Client: The target is Replication factor A protein 3 from Prymnesiales, possibly just one domain of it: MSLPTARITAQHLQTGQFNGRLVRAVGKLVNEDGNIATLQLAGEGPTASIHCPGGTSEFSGMSGKGYYEIVGTLNHDGTIAQMQTVFMGENFDLNMYAEMVTLTHQFPDLF

The starting minibinder is: MPEDIKVNAPDDAKVLAKKEKDGVKIAIIRDDDDKTSFFLRTAPLNSTTTVTLTDGEKVTVTVTKVGDEIIVDIKLA

Folding the sequences together gives this model.
């Protein structure tokens, strides 16, 4: 089975709608420790814990600064198992991203 | 109504357009190489604006009202 990668916001972490699915999200790095990166995703809601089996060295020095796009599997406990990470810079408009994600969900035939 | 808006865009860009009171809300989304690049704004009817996506690429957005239709033209620089 091949499902499209759903773009989500922090609010979607709480709904259960995307549990078990491959998701794509953007957030600001809050902290990293060991194999876990904590991101404040776009939108209103809880932080996301990103489980990074390869470690968190790509986040080094960016706590409180860097924005990252994460592709991974959303677990039923609300964590994301990292598959891919892209650095989005230090000046990323999370509010515009959240609005874009909301709009994409209003057009399900296209996304 | 979605059929009231016609969108012309490059094949590698996904464009969402939604009619609003003060114009058209336009989202331009490209995710080449698994990196999302996007821009979103409300554009006035009968306007042309050059905008910059989050990856630095510039696009020209033209919104034209022709009779009962709204035409959104997206053109890469």
């Amino acid at each position: 089975m091949s499902l499209p990668t759903a773009r989500i916001t922090a609010q979607h972490l709480q709904t259960g709608q995307f549990n078990g699915r491959l998701v794509r999200a953007v957030g600001k790095l809050v902290n990293e420790d060991g194999n876990i990166a904590t991101l404040q995703l776009a939108g209103e809601g809880p932080t996301a814990s990103i489980h990074c089996p390869g470690g968190t060295s790509e986040f080094s020095g960016m706590s409180g600064k860097g924005y990252y796009e994460i592709v991974g599997t959303l677990n039923h406990d609300g964590t994301i198992a990292q598959m891919q990470t892209v650095f989005m810079g230090e000046n990323f408009d999370l509010n515009m991203y959240a609005e874009m994600v909301t709009l994409t969900h209003q057009f399900p035939d296209l996304f | 109504m979605p059929e009231d808006i016609k969108v012309n865009a490059p094949d590698d860009a996904k464009v969402l357009a939604k009619k609003e009171k003060d114009g058209v809300k336009i989202a331009i989304i490209r995710d080449d190489d698994d990196k999302t690049s996007f821009f979103l704004r409300t554009a006035p009817l009968n306007s042309t604006t050059t905008v910059t996506l989050t990856d630095g690429e510039k696009v020209t957005v033209t919104v034209t009202k022709v009779g009962d239709e709204i035409i959104v033209d997206i053109k890469l620089a």

Consultant: All structures here are computed, as is every verdict on whether a change helps, harms or maintains binding; none is measured.

Client: The first candidate changes the binder's L to R at position 16. What does the leucine touch?

Consultant: From strand 2, it lies against the target's L103, T104, F107, L110 and F111. With arginine, predicted binding is reduced, and no reliable complex emerges. A long, charged side chain probably suits this mostly hydrophobic patch poorly.

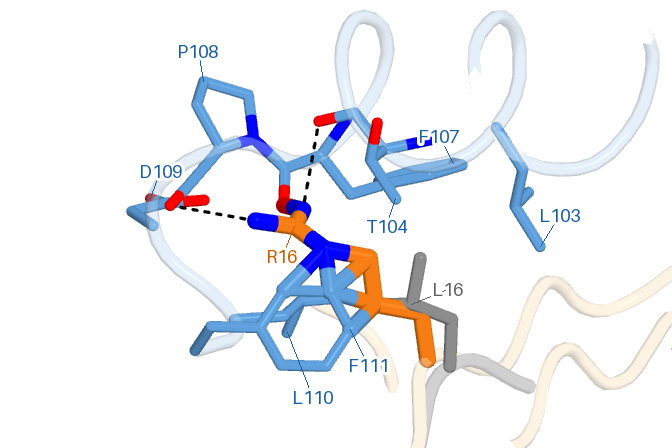
L to R at position 16 is shown near target L103, F107, L110 and F111, with the old side chain gray, the new one orange and target residues blue. These views use one predicted model apiece and draw its polar contacts as dashes; the description keeps to bonds found in a majority of the models.

Client: What about R to K at position 30?

Consultant: This strand 3 arginine has no persistent contact with the target. Predicted binding is improved, so K30 enters the working design. The lysine makes no lasting contact either, though binder F39 now meets target M96. The effect may be indirect.

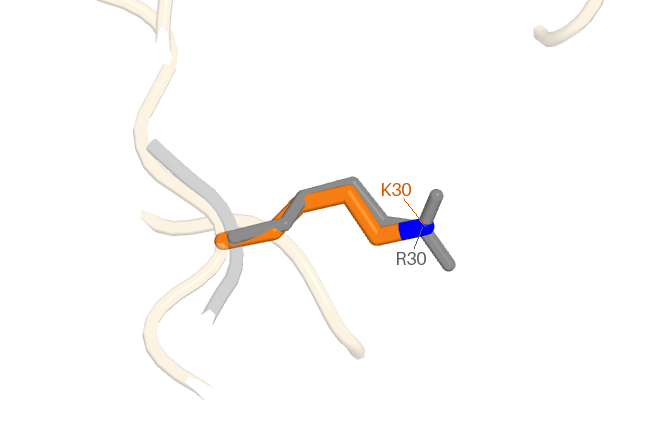
R to K at position 30 is shown, with no target residue near enough to draw.

Client: Next come M to G at position 1, D to E at position 31 and D to G at position 34.

Consultant: M1 grazes target F107, D31 forms a salt bridge with target R7, and the loop residue D34 brushes target E69, Q84 and V86. Predicted binding is much stronger, and all three are carried forward. G1 has no lasting contact, E31 pairs with both target R7 and R24, and the G34 backbone hydrogen-bonds to R24. Glutamate's longer reach and glycine's flexibility may help, but their contributions cannot be separated.

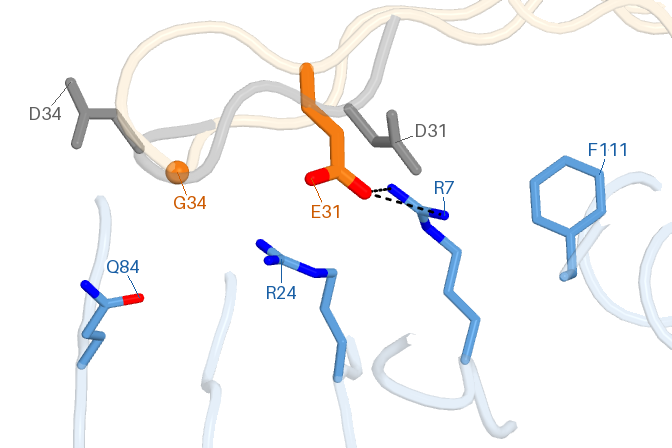
D to E at position 31 and D to G at position 34 appear with target R7, R24 and Q84.

Client: And L to I at position 16, K to G at position 18 and F to A at position 38?

Consultant: L16 covers its hydrophobic patch, while K18 rests against target L103 and hydrogen-bonds to Q106. F38, on strand 4, nestles among target F92, M96, Y97 and M100. The combination is predicted to weaken binding greatly. I16 loses L110, G18 loses its contacts, and A38 retains only M100. Lost packing is a likely cause, though no single change can be blamed.

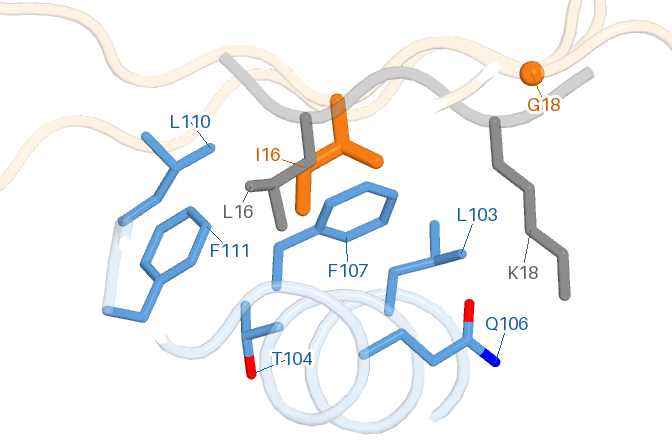
L to I at position 16 and K to G at position 18 appear with target L103, Q106, F107 and L110.

Client: How does I to V at position 29 fare?

Consultant: I29 sits on strand 3, against target M100 and F111. Predicted binding is sharply reduced. Valine reaches the same partners, but binder F39 loses target M96. Being a carbon smaller, valine may fill the space less snugly.

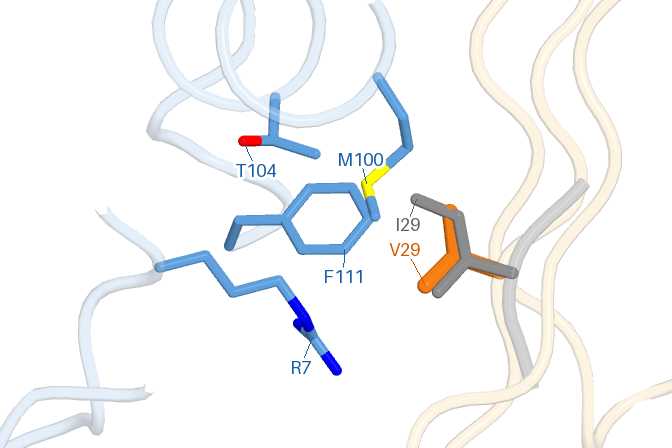
I to V at position 29 is shown with target M100 and F111.

Client: Suppose we combine L to M at position 16, K to N at position 25 and L to E at position 40.

Consultant: Alongside L16's hydrophobic contacts, K25 forms a salt bridge with target E99 and touches L103, while L40 lies against target M96, E99 and M100. Predicted binding is far weaker, with no dependable binding arrangement. Removing a positive charge and adding a negative one near E99 could be costly, but the changes are not tested separately.

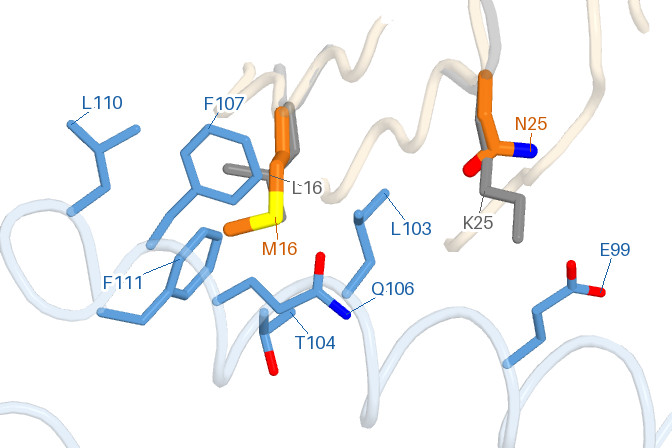
L to M at position 16 and K to N at position 25 appear near target E99, L103 and F107, with the variant overlaid on the earlier design's pose.

Client: What happens with A to V at position 27?

Consultant: This strand 3 alanine only skims target M100 and L103. Predicted binding is greatly reduced. Valine presses against M100, but binder L16 loses target T104, and binder K18 loses target L103 and Q106. The added bulk may push the target helix away from strand 2.

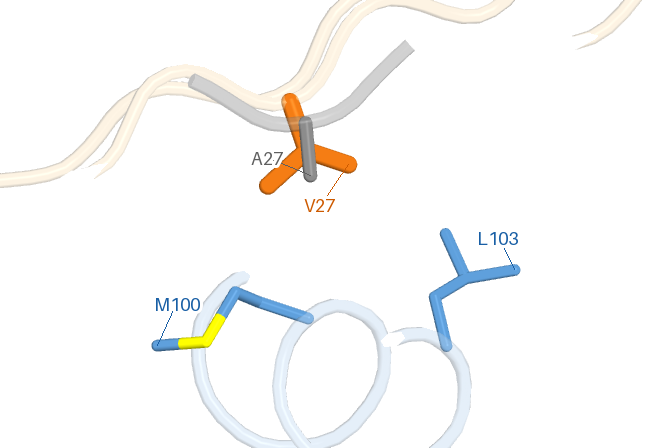
A to V at position 27 is shown with target M100 and L103.

Client: And A to G at position 17?

Consultant: A17, on strand 2, has only a glancing contact with target F107. The change is predicted to weaken binding. Glycine keeps that light touch, so the contacts offer no explanation; its flexibility may loosen the strand.

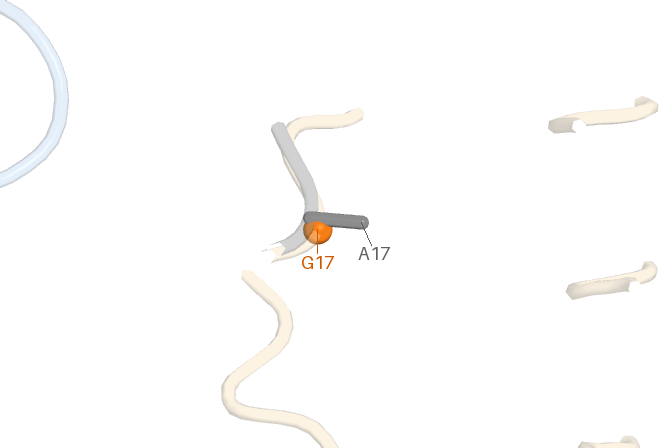
A to G at position 17 is shown without any nearby target residue.

Client: Consider L to F at position 16, K to D at position 18 and L to F at position 40.

Consultant: The leucines lie against the target's helix around M100 and L103, and K18 hydrogen-bonds to target Q106. Predicted binding is much weaker, and the complex cannot be modelled with confidence. The rings may crowd the interface, or the short aspartate may fail to replace lysine.

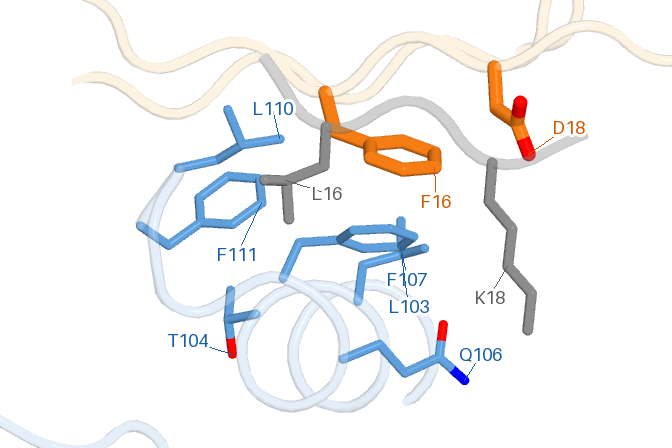
L to F at position 16 and K to D at position 18 appear with target L103, Q106 and F107.

Client: What does I to G at position 29 do?

Consultant: It removes the side chain touching target M100 and F111. Predicted binding is severely reduced, and the binder finds no convincing placement. Together with the valine result, this suggests that isoleucine's full hydrophobic volume matters.

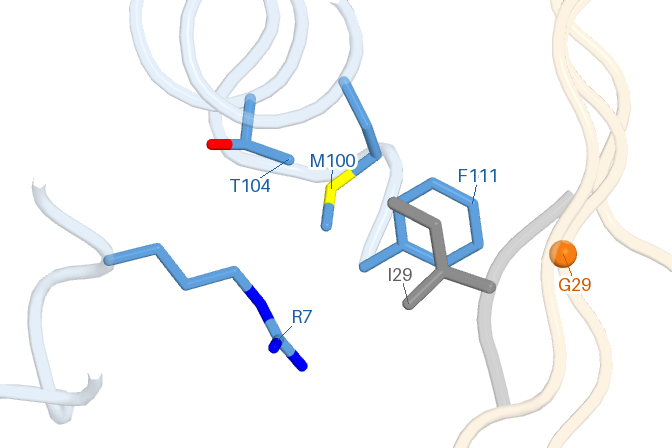
I to G at position 29 appears beside target M100 and F111.

Client: How about F to R at position 38?

Consultant: The ring occupies the pocket formed by target F92, M96, Y97 and M100. Arginine is predicted to weaken binding drastically, leaving no trustworthy complex. Burying a charge among those nonpolar surfaces is probably expensive.

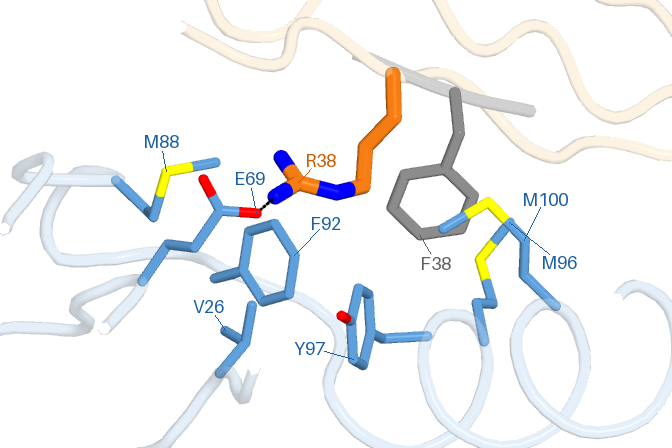
F to R at position 38 is shown with target F92, M96, Y97 and M100.

Client: And F to Y at position 38?

Consultant: This adds a hydroxyl to the ring in that same pocket. Predicted binding is far weaker. Tyrosine keeps the pocket contacts, adds target M88 and hydrogen-bonds to target E69. However, binder G34 loses its hydrogen bond to target R24, and binder K35 loses target V86 and M88. Accommodating the hydroxyl may displace those binder residues.

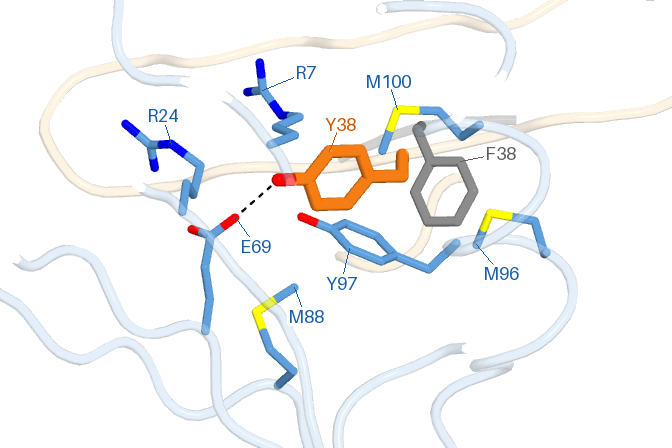
F to Y at position 38 is shown with target E69, M88, M96, Y97 and M100.

Client: Now take E to A at position 31, K to M at position 35 and F to L at position 39.

Consultant: E31 pairs with target R7 and R24, K35 lies across target V86 and M88, and F39 touches target M96. Predicted binding is greatly reduced. M35 keeps its partners, but A31 merely grazes R7 and L39 hardly reaches M96. Binder K18 and K25 also lose target L103, and binder L40 loses target M100. Lost charge pairing and looser packing could both contribute.

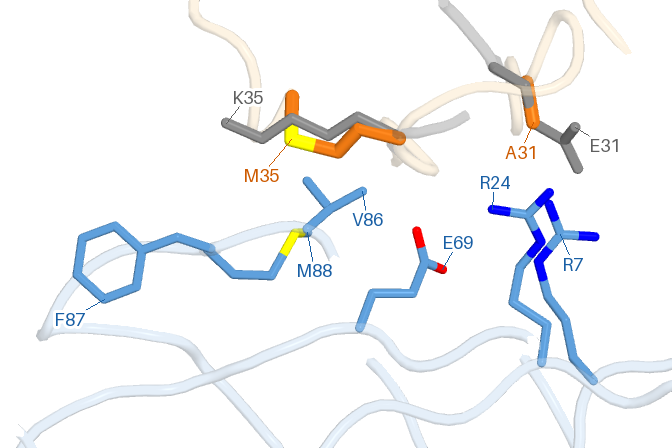
E to A at position 31 and K to M at position 35 appear with target R7, R24, V86 and M88.

Client: What of L to A at position 16?

Consultant: The leucine spans target L103, T104, F107, L110 and F111. Predicted binding is stronger, and A16 joins the working design. Alanine retains L103, F107 and F111. Binder K25 shifts its packing from target L103 to E99, and binder E31 loses its salt bridge to target R7. Fewer contacts do not explain the gain, but a small side chain may let the surfaces settle together better.

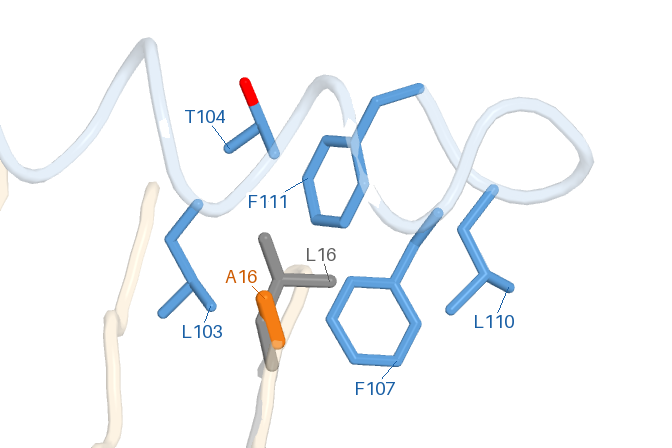
L to A at position 16 is shown with target L103, T104, F107, L110 and F111.

Client: With A16 in place, what about A to G at position 17?

Consultant: A17 still just brushes target F107. This time predicted binding is much weaker. Glycine keeps that contact, binder K25 moves back toward target L103, and binder E31 regains target R7. Again, a less stable strand is a plausible cause.

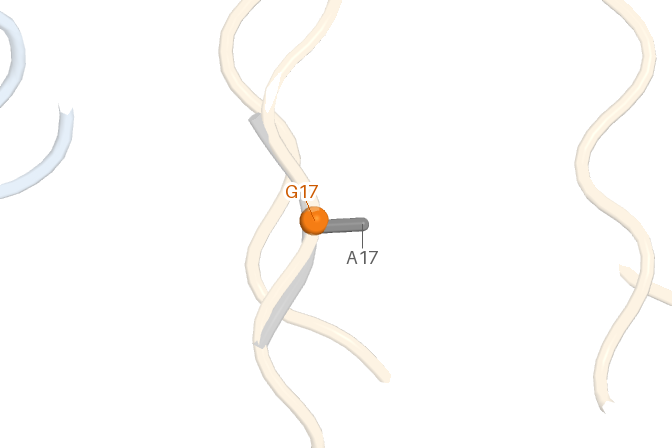
A to G at position 17 appears with no target residue in drawing range.

Client: And A to V at position 16?

Consultant: A16 touches target L103, F107 and F111. Predicted binding is reduced. Valine has the same partners, while binder K25 and E31 revert to the contacts they made with L16. That fits the idea that extra bulk here alters how the binder sits.

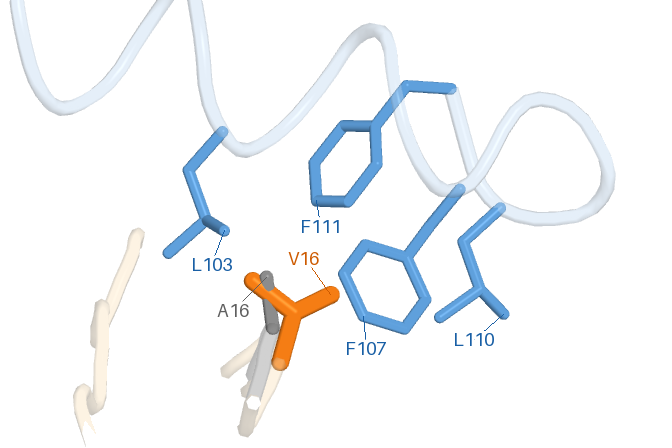
A to V at position 16 is shown with target L103, F107 and F111.

Client: What follows from D to N at position 33?

Consultant: This loop aspartate lightly touches target Q84. Predicted binding is essentially unchanged, and the working design keeps D33. Asparagine skims target Q84 and V86, suggesting that charge matters little at this peripheral spot.

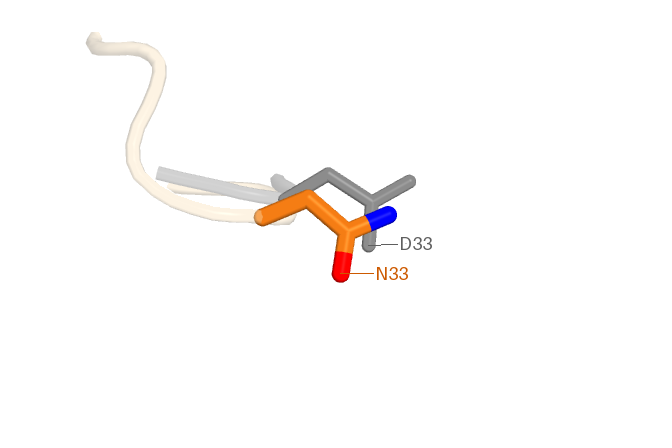
D to N at position 33 is shown, with no target residue close enough to include.

Client: How does F to V at position 38 compare?

Consultant: F38 still contacts target F92, M96, Y97 and M100. Valine is predicted to weaken binding substantially. It reaches only M96 and M100, and binder F39 loses M96, although binder E31 regains target R7. Hydrophobicity alone seems insufficient without the ring's size and shape.

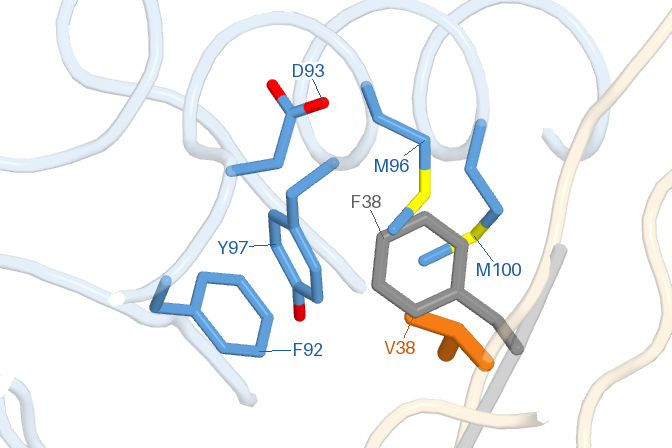
F to V at position 38 appears with target F92, M96, Y97 and M100.

Client: What about A to T at position 17, E to Y at position 31 and F to I at position 38?

Consultant: A17 grazes target F107, E31 pairs with target R24, and F38 fills its pocket. Predicted binding is far weaker. T17 skims target L103 and F107, Y31 trades the salt bridge for a faint contact with target M1, and I38 keeps only target Y97 and M100. Binder K18 also loses target L103 and Q106. An underfilled pocket and lost charge pairing are plausible, inseparable causes.

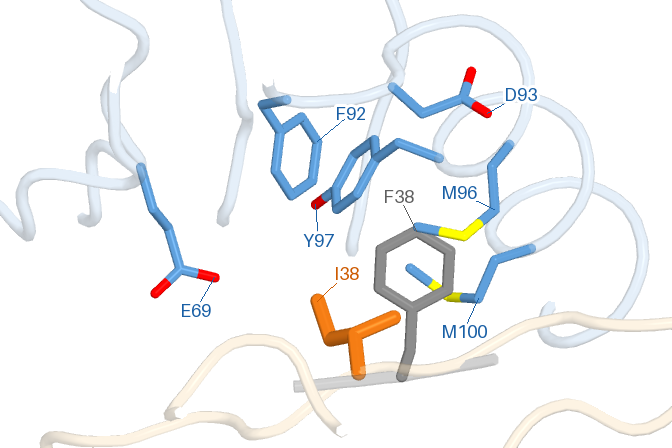
F to I at position 38 is shown among target F92, M96, Y97 and M100.

Client: Which design is best overall?

Consultant: The working design with G1, A16, K30, E31 and G34. Its modelled interface is confident, and its predicted binding is much stronger than the starting design's.

Its sequence is: GPEDIKVNAPDDAKVAAKKEKDGVKIAIIKEDDGKTSFFLRTAPLNSTTTVTLTDGEKVTVTVTKVGDEIIVDIKLA

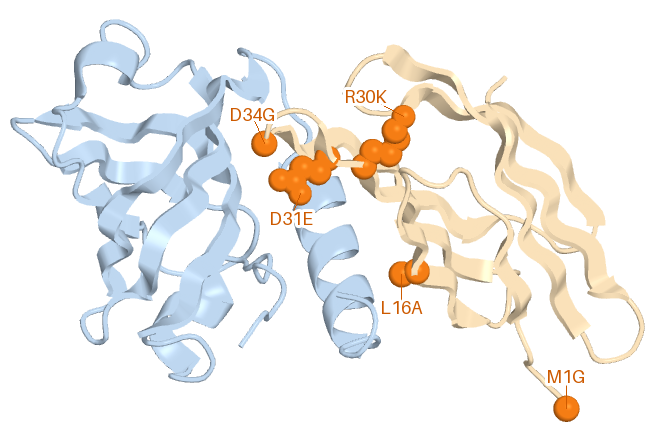
The whole final complex shows the target in pale blue, the binder in pale orange and side chains differing from the start as orange spheres.

Client: So what does this target want from a binder?

Consultant: The predictions favor a closely fitted hydrophobic core: binder F38 among target F92, M96, Y97 and M100, and binder I29 against target M100 and F111, with the binder's F39 and L40 alongside. Alanine is preferred at binder positions 16 and 27, facing the target helix, and over glycine at 17.

Around that core, the best model pairs binder K18 with target Q106, K25 with E99, T36 with R7 and E69, and both E31 and the G34 backbone with R24. Binder K14 rests against target F111, and binder K35 against target V86 and M88. None of these is tested alone, so their individual worth is less certain.

The predictions argue against shrinking residues 29 or 38, putting a charge or hydroxyl at 38, and adding bulk at 16 or 27. Fit appears to matter more than the number of contacts.